# Minibinder mutations against the exodeoxyribonuclease 7 large subunit

The target was the exodeoxyribonuclease 7 large subunit from Pseudomonadota.

Target sequence: MSLPTAPSIFTVSRLNQTVKQLLEMEMGQIWLSAEISNFSQPASGHWYFTLKDDRAQVRCAMFRNSNRRVNFRPQNGQQVLVRASITLYEPRGDYQLIAENMQPAGDGLLQQQFEQLKQQLAAEGLFDQQFKQPLPSRPNALA

Starting binder: MAKEEDDDDLDDLSEEDRKLFASLAIYGYFEMMEQNPGASPEEIKKLEKEHDEMMAKVKKFLKERRRAKKQ

Predicted structure:
């Protein structure tokens, strides 16, 4: 009895490739607040490091074509803001970050900007909550 | 002689090939370090040199594959 050919039947390789594509498509480029650990710069000039917080870590590299624009020397224990994209090593299914920008998180300035943005979005949501359900609440009260 | 300043110009690769290069480089570097816990600084430098040489070969392979596709 042959199995039906259905789009939901995956091989492992196709599954990992699909997950890679979903991560790249849904995440795009992100900004990440993290602590640097295990920083290394082999002779090639590429940077390899782990980005972490209290509960999680992710492996990362910042290749020489991007890292030459960084105007400080990254050090273990340093808080940074990193703009990165996500990739996945398909044979193992391990996701990783490719850093494209890195900034020190000096005195929490970028953290403050992030908190201000969160507060602004919350305030706009409070205003928008007066109108948040105008379509389903008013024209179709049963929906 | 041939100027062999590896421009380290990953921009010569397609976006897909750059991501392949990156995923191999990151996985390979960290796997290498995990397989060699307690390595001395001399051993680490040797391992990093080997990793750099492998990634240079990967970059050349991807560049050659791209030129072949231009036909």

All structures and binding effects here were computed rather than measured.

Mutant 1. The starting binder received Lys19→Arg, Ile26→Gln, Tyr29→Leu and Glu34→Val, all in helix 2. Lys19 and Glu34 had formed salt bridges with target Glu24 and Arg59, respectively. Ile26 had touched target Arg59, Ala61 and Gln96, and Tyr29 target Ser40 and Tyr48. Per the model, the set probably impaired recognition severely. No reliable binding position emerged, so contacts could not explain the loss.

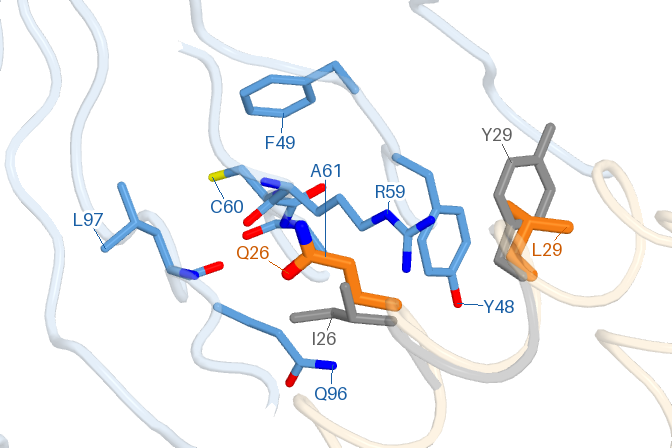
Ile26→Gln and Tyr29→Leu overlaid on the earlier pose, with old side chains gray, new ones orange and target residues, including Tyr48, Arg59 and Gln96, blue. Each close-up shows one of several predicted models, with close polar atoms joined by dashes; the description keeps to bonds found in a majority of the models.

Mutant 2. This combined Leu10→Met, Lys19→Tyr, Tyr27→Gln and Tyr29→Ala. Loop residue Leu10 had rested on target Phe63, and Tyr27 on target Tyr89 and Arg92. If these were made, predicted binding was likely to be far poorer. Gln27 hydrogen-bonded to target Gln96 but lost Arg92, while Ala29 kept only target Tyr48. Removing two aromatic rings may have outweighed the broader packing of Tyr19.

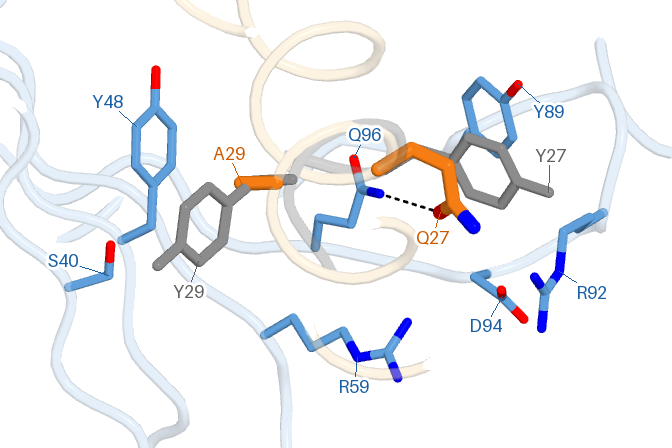
Tyr27→Gln and Tyr29→Ala near target Ser40, Tyr48, Tyr89 and Arg92.

Mutant 3. Leu10→Ala and Lys19→Glu changed partners of target Phe63 and Glu24. With this pair, the binder's predicted hold loosened. Ala10 made no lasting contact, and Glu19 paired with target Lys20 but sat close to target Glu24. Lost packing and repulsion between like charges were both plausible causes.

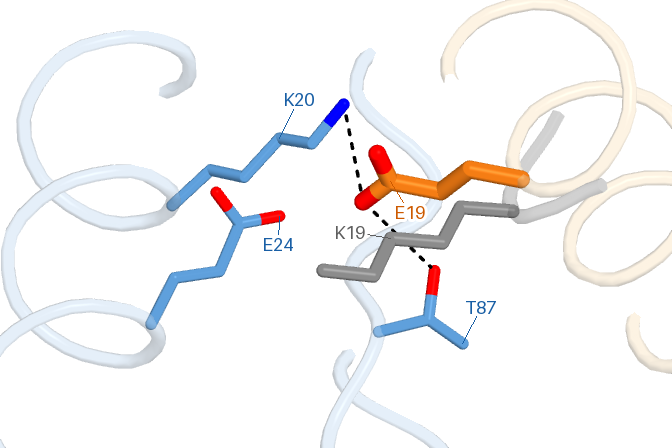
Lys19→Glu near target Lys20, Glu24 and Thr87.

Mutant 4. The mutations were Ser23→Met and Glu34→Gln. Ser23 had touched target Tyr89 and made a backbone hydrogen bond with target Gln96, while Glu34 had paired with target Arg59. As I read the prediction, this was a large loss for binding. Met23 lay against target Thr87 and Tyr89 without the backbone bond, and Gln34 replaced the salt bridge with a hydrogen bond. Either added bulk or lost charge could have been responsible.

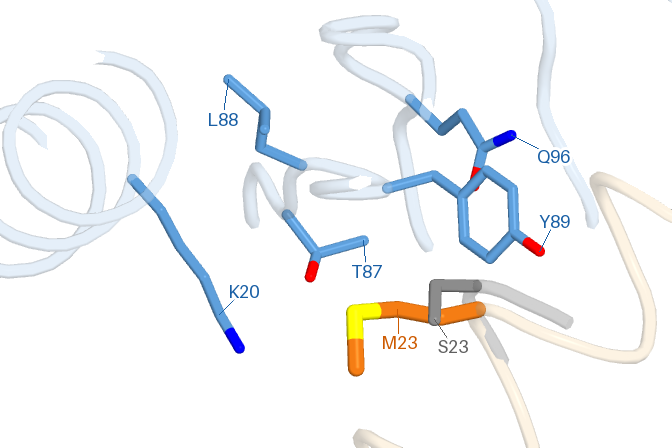
Ser23→Met near target Thr87, Tyr89 and Gln96.

Mutant 5. This carried Asp6→Arg, Asp8→Ile, Ala25→Ser and Asp52→Ala. Asp6 and Asp8 had contacted target Arg64, and Ala25 target Tyr48 and Phe63. Asp52, in helix 3, had hydrogen-bonded to the target loop at Ala43 and Ser44. The thing to know about this set was that it weakened the modelled interaction. Ser25 bonded to target Tyr48, but Arg6 and Ile8 disengaged and Ala52 only grazed target Ser44. One new bond probably could not repay those losses.

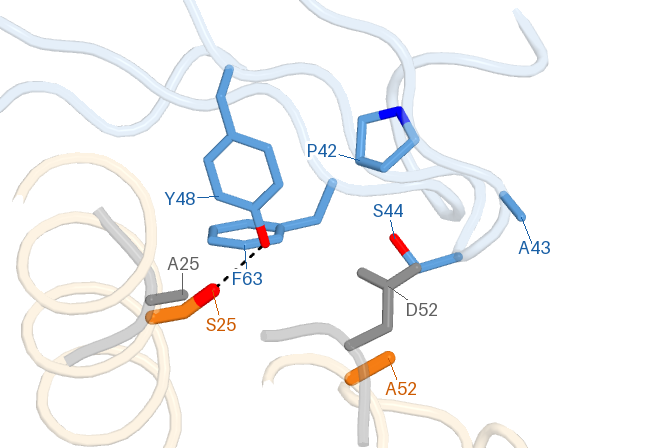
Ala25→Ser and Asp52→Ala near target Ala43, Ser44, Tyr48 and Phe63.

Mutant 6. Asp6→Tyr, Ser23→Tyr, Ile26→Tyr and Phe30→Ile came together. Phe30 had lain against target Tyr48, Phe49 and Arg59. Per the model, recognition was probably greatly impaired. The binder could not be placed with confidence, perhaps because tyrosines at 23 and 26 were too bulky where helix 2 met the target's strands.

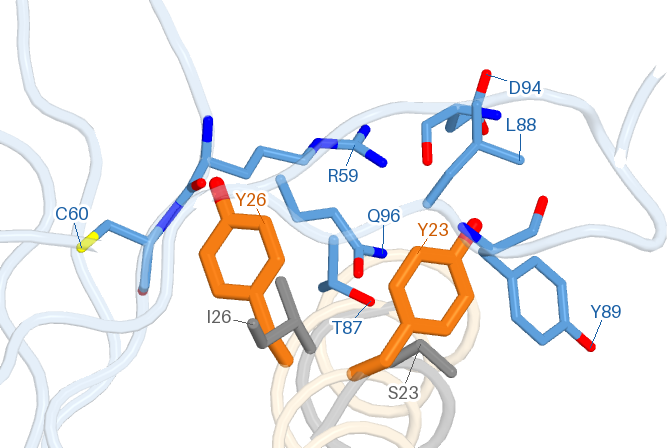
Ile26→Tyr and Ser23→Tyr overlaid on the earlier pose near target Arg59, Tyr89 and Gln96.

Mutant 7. The mutations were Asp7→Glu, Tyr29→Phe, Phe30→His and Lys49→Asp. Tyr29 had hydrogen-bonded to target Ser40 and, like Phe30, touched target Tyr48, whereas Asp7 and Lys49 had little or no contact. If these were made, predicted binding was likely to be better, and this became the best design so far. Phe29 added packing against target Pro42, His30 hydrogen-bonded to the backbone of target Phe49 and Cys60, and binder Glu31 gained a salt bridge with target Arg59. Histidine plausibly satisfied backbone groups that a phenyl ring could not, though no mutation was tested alone.

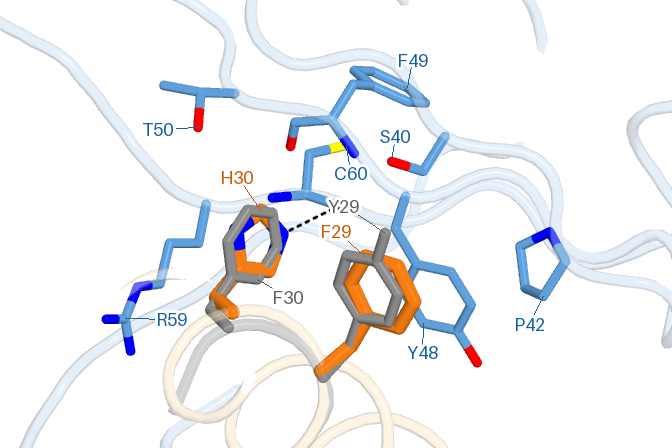
Phe30→His and Tyr29→Phe near target Pro42, Tyr48, Phe49 and Cys60.

Mutant 8. Asp11→Phe and Glu31→Lys were made in mutant 7, where Asp11 had brushed target Asn65 and Glu31 had paired with target Arg59. With these, the predicted hold loosened sharply. Neither new residue kept a stable contact. Reversing the charge beside the arginine was a likely contributor.

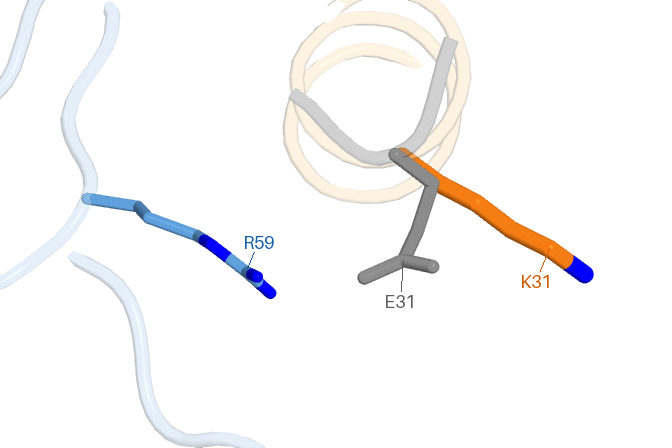
Glu31→Lys near target Arg59.

Mutant 9. Ala22→Leu and Glu48→Gln were paired. Ala22 had touched target Phe63 and Ile98, and Glu48 target Pro42. As I saw it, the prediction was a non-event for binding, and neither mutation was kept. Both new residues retained those partners. Binder Ile26 gained target Ile98 but lost Arg59, and binder Ala25 lost its packing, suggesting that contacts shifted without net benefit.

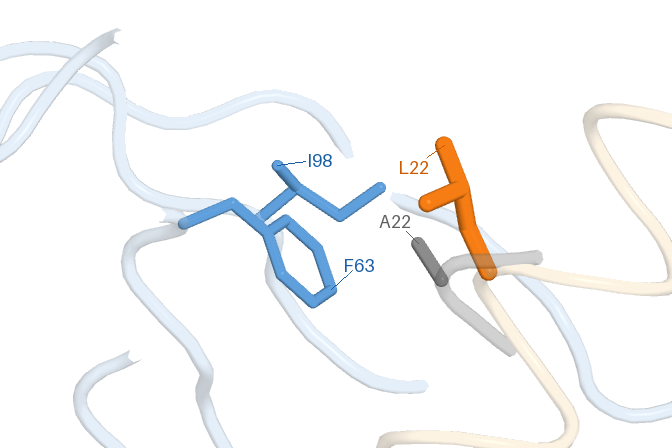
Ala22→Leu near target Phe63 and Ile98.

Mutant 10. This carried Asp11→Tyr, Leu24→Phe, Phe29→Tyr and Glu31→Leu. Leu24 had touched target Tyr89, and Phe29 target Ser40, Pro42 and Tyr48. The main point was that the modelled interaction weakened greatly. Tyr11 rested on target Asn65 and Phe24 on target Tyr89, while Tyr29 traded target Pro42 for a hydrogen bond to Ser40. Leu31 lost the salt bridge, again suggesting that an acid mattered there.

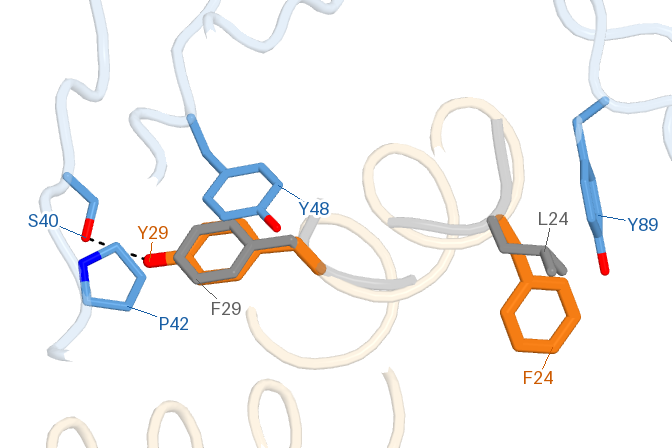
Phe29→Tyr and Leu24→Phe near target Ser40, Pro42, Tyr48 and Tyr89.

Mutant 11. His30→Leu, Glu31→Tyr, Glu48→Met and Asp52→Gln altered partners of target Phe49, Arg59 and Cys60 and of the target loop from Pro42 to Ser44. Per the model, they probably impaired recognition severely. No dependable complex was obtained, possibly because several polar anchors were replaced at once.

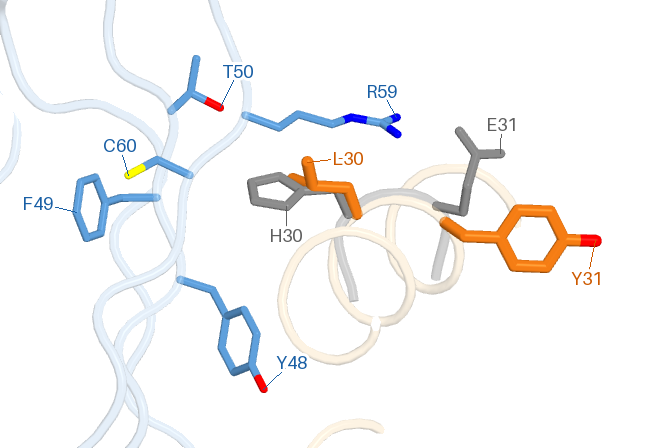
His30→Leu and Glu31→Tyr overlaid on the earlier pose near target Phe49, Arg59 and Cys60.

Mutant 12. This combined Glu7→Trp, Phe21→His, Ala25→Val and Phe29→Met. Phe21 and Ala25 had shared target Phe63, while Ala25 and Phe29 had shared target Tyr48. If these were made, binding was expected to be far poorer. The binder's placement was uncertain, so disrupted packing around those two target rings remained a guess.

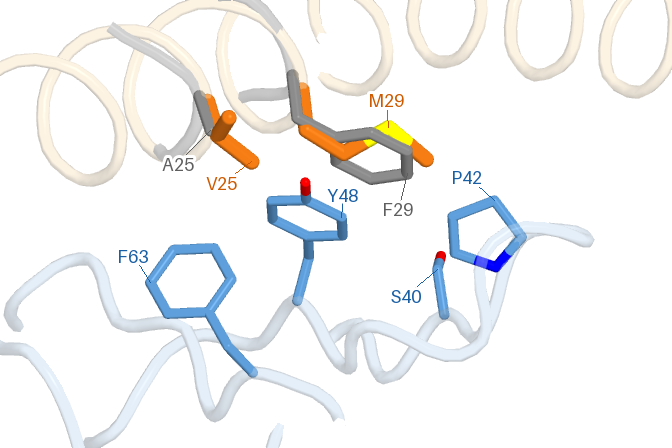
Phe29→Met and Ala25→Val overlaid on the earlier pose near target Pro42, Tyr48 and Phe63.

Mutant 13. The mutations were Glu5→Val, Tyr27→Glu, Phe29→Lys and His30→Ile. Glu5 had no regular partner, but the three rings had covered target residues including Tyr89, Tyr48 and Phe49. With this set, the predicted hold loosened drastically. No trustworthy pose remained, plausibly because so much ring packing had been removed.

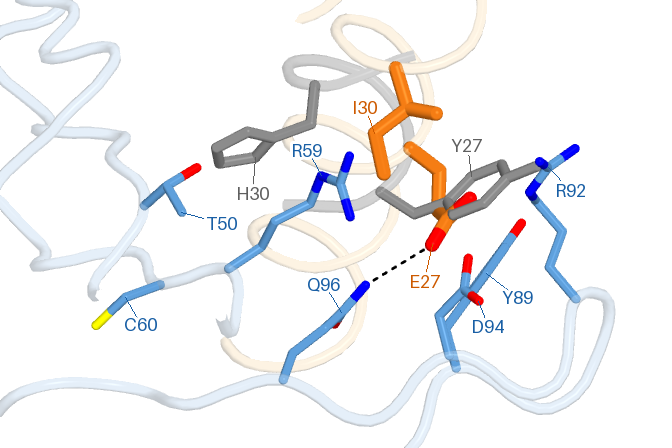
Tyr27→Glu and His30→Ile near target Arg59, Cys60, Tyr89 and Arg92.

Mutant 14. Leu20→Glu and Gly28→Ser changed two helix 2 residues without lasting target contacts. The way I saw it, this was a predicted gain for binding, and it replaced mutant 7 as the best design so far. Neither new residue engaged the target, although binder Asp8 and Leu10 gained packing against target Ser44 and His46, respectively. The effect was presumably indirect, since replacing glycine can steady a helix and glutamate suits a solvent-facing site.

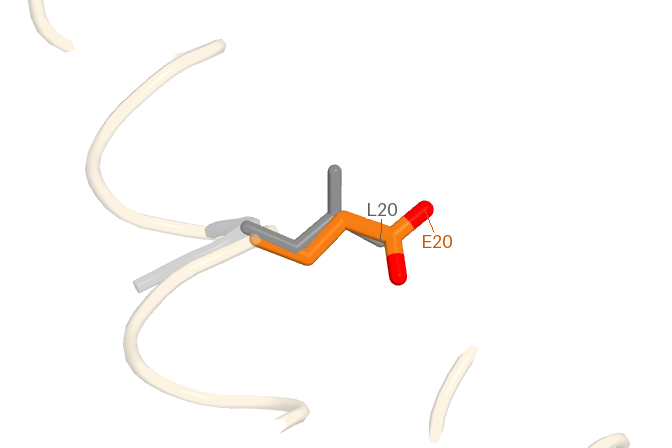
Leu20→Glu, with no target residue near enough to draw.

Mutant 15. Ala22→Ile, Ala25→Ser, Ile26→Leu and Glu48→Asn were made in mutant 14. The first three had all touched target Phe63, and Glu48 target Pro42. The thing to know was that the predicted interaction weakened greatly. Ser25 bonded to target Tyr48, but Leu26 lost target Phe63, and binder Asp8, Leu10 and His51 each lost a contact. Reshaping this close-fitting face may have shifted the whole binder.

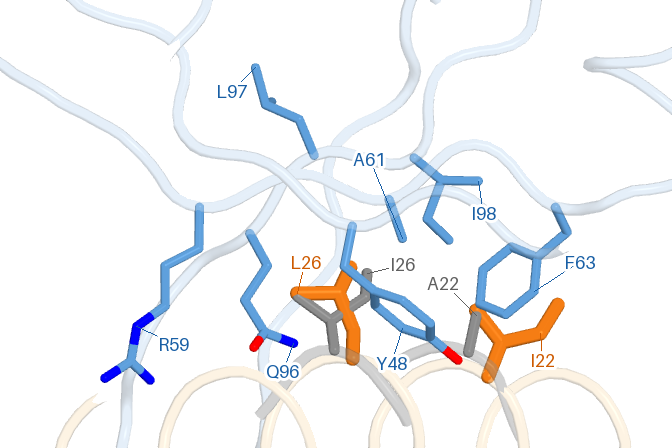
Ile26→Leu and Ala22→Ile near target Ala61, Phe63, Gln96 and Ile98.

Mutant 16. Phe29→Tyr and Asp52→Asn changed two partners of the target loop spanning Ser40 to Ser44. Per the model, they probably impaired recognition. Tyr29 bonded to target Ser40 but lost Pro42, and Asn52 touched target Ser44 without aspartate's hydrogen bonds. The loop seemed to prefer a charged acceptor at 52, though the two effects were not separated.

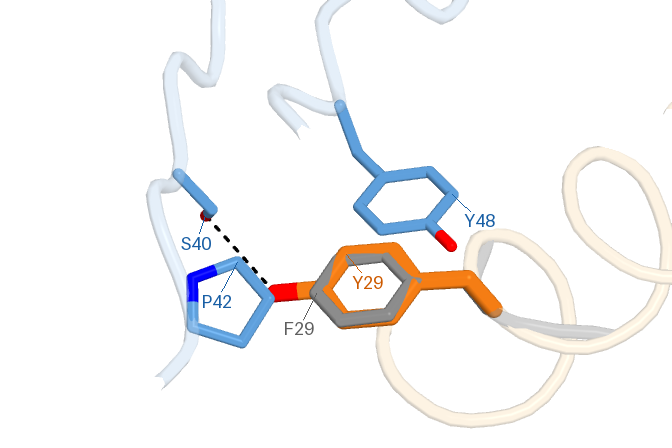
Phe29→Tyr near target Ser40, Pro42 and Tyr48.

The best design overall was mutant 14, predicted to bind far better than the start, with a confidently modelled interface. It carried Asp7→Glu, Leu20→Glu, Gly28→Ser, Tyr29→Phe, Phe30→His and Lys49→Asp.

Final binder: MAKEEDEDDLDDLSEEDRKEFASLAIYSFHEMMEQNPGASPEEIKKLEDEHDEMMAKVKKFLKERRRAKKQ

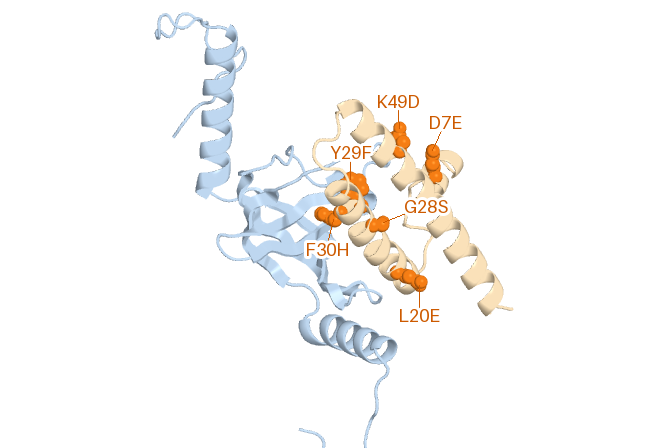
The final complex, with the target pale blue, the binder pale orange and side chains that differ from the start as orange spheres.

The predictions favored an interface carried by binder helix 2, although grouped mutations left each individual preference an inference. Nonpolar Phe21, Ala22, Ala25 and Ile26 gathered around target Phe63, helped by loop residue Leu10, with leucine tolerated at 22. Small Ser23 and aromatic Tyr27 suited target Tyr89 and Gln96, and Phe29 suited target Pro42 and Tyr48. The favored polar anchors were His30 for the backbone of the target's strands, Glu31 and Glu34 for target Arg59, and Asp52 for target Ala43 and Ser44. Away from the interface, binder Glu20 and Ser28 were favored as a pair. The predictions went against designs that enlarged positions 23 or 25, replaced Ile26, removed the rings at 27, 29 or 30, or gave up the negative charge at 31, 34 or 52.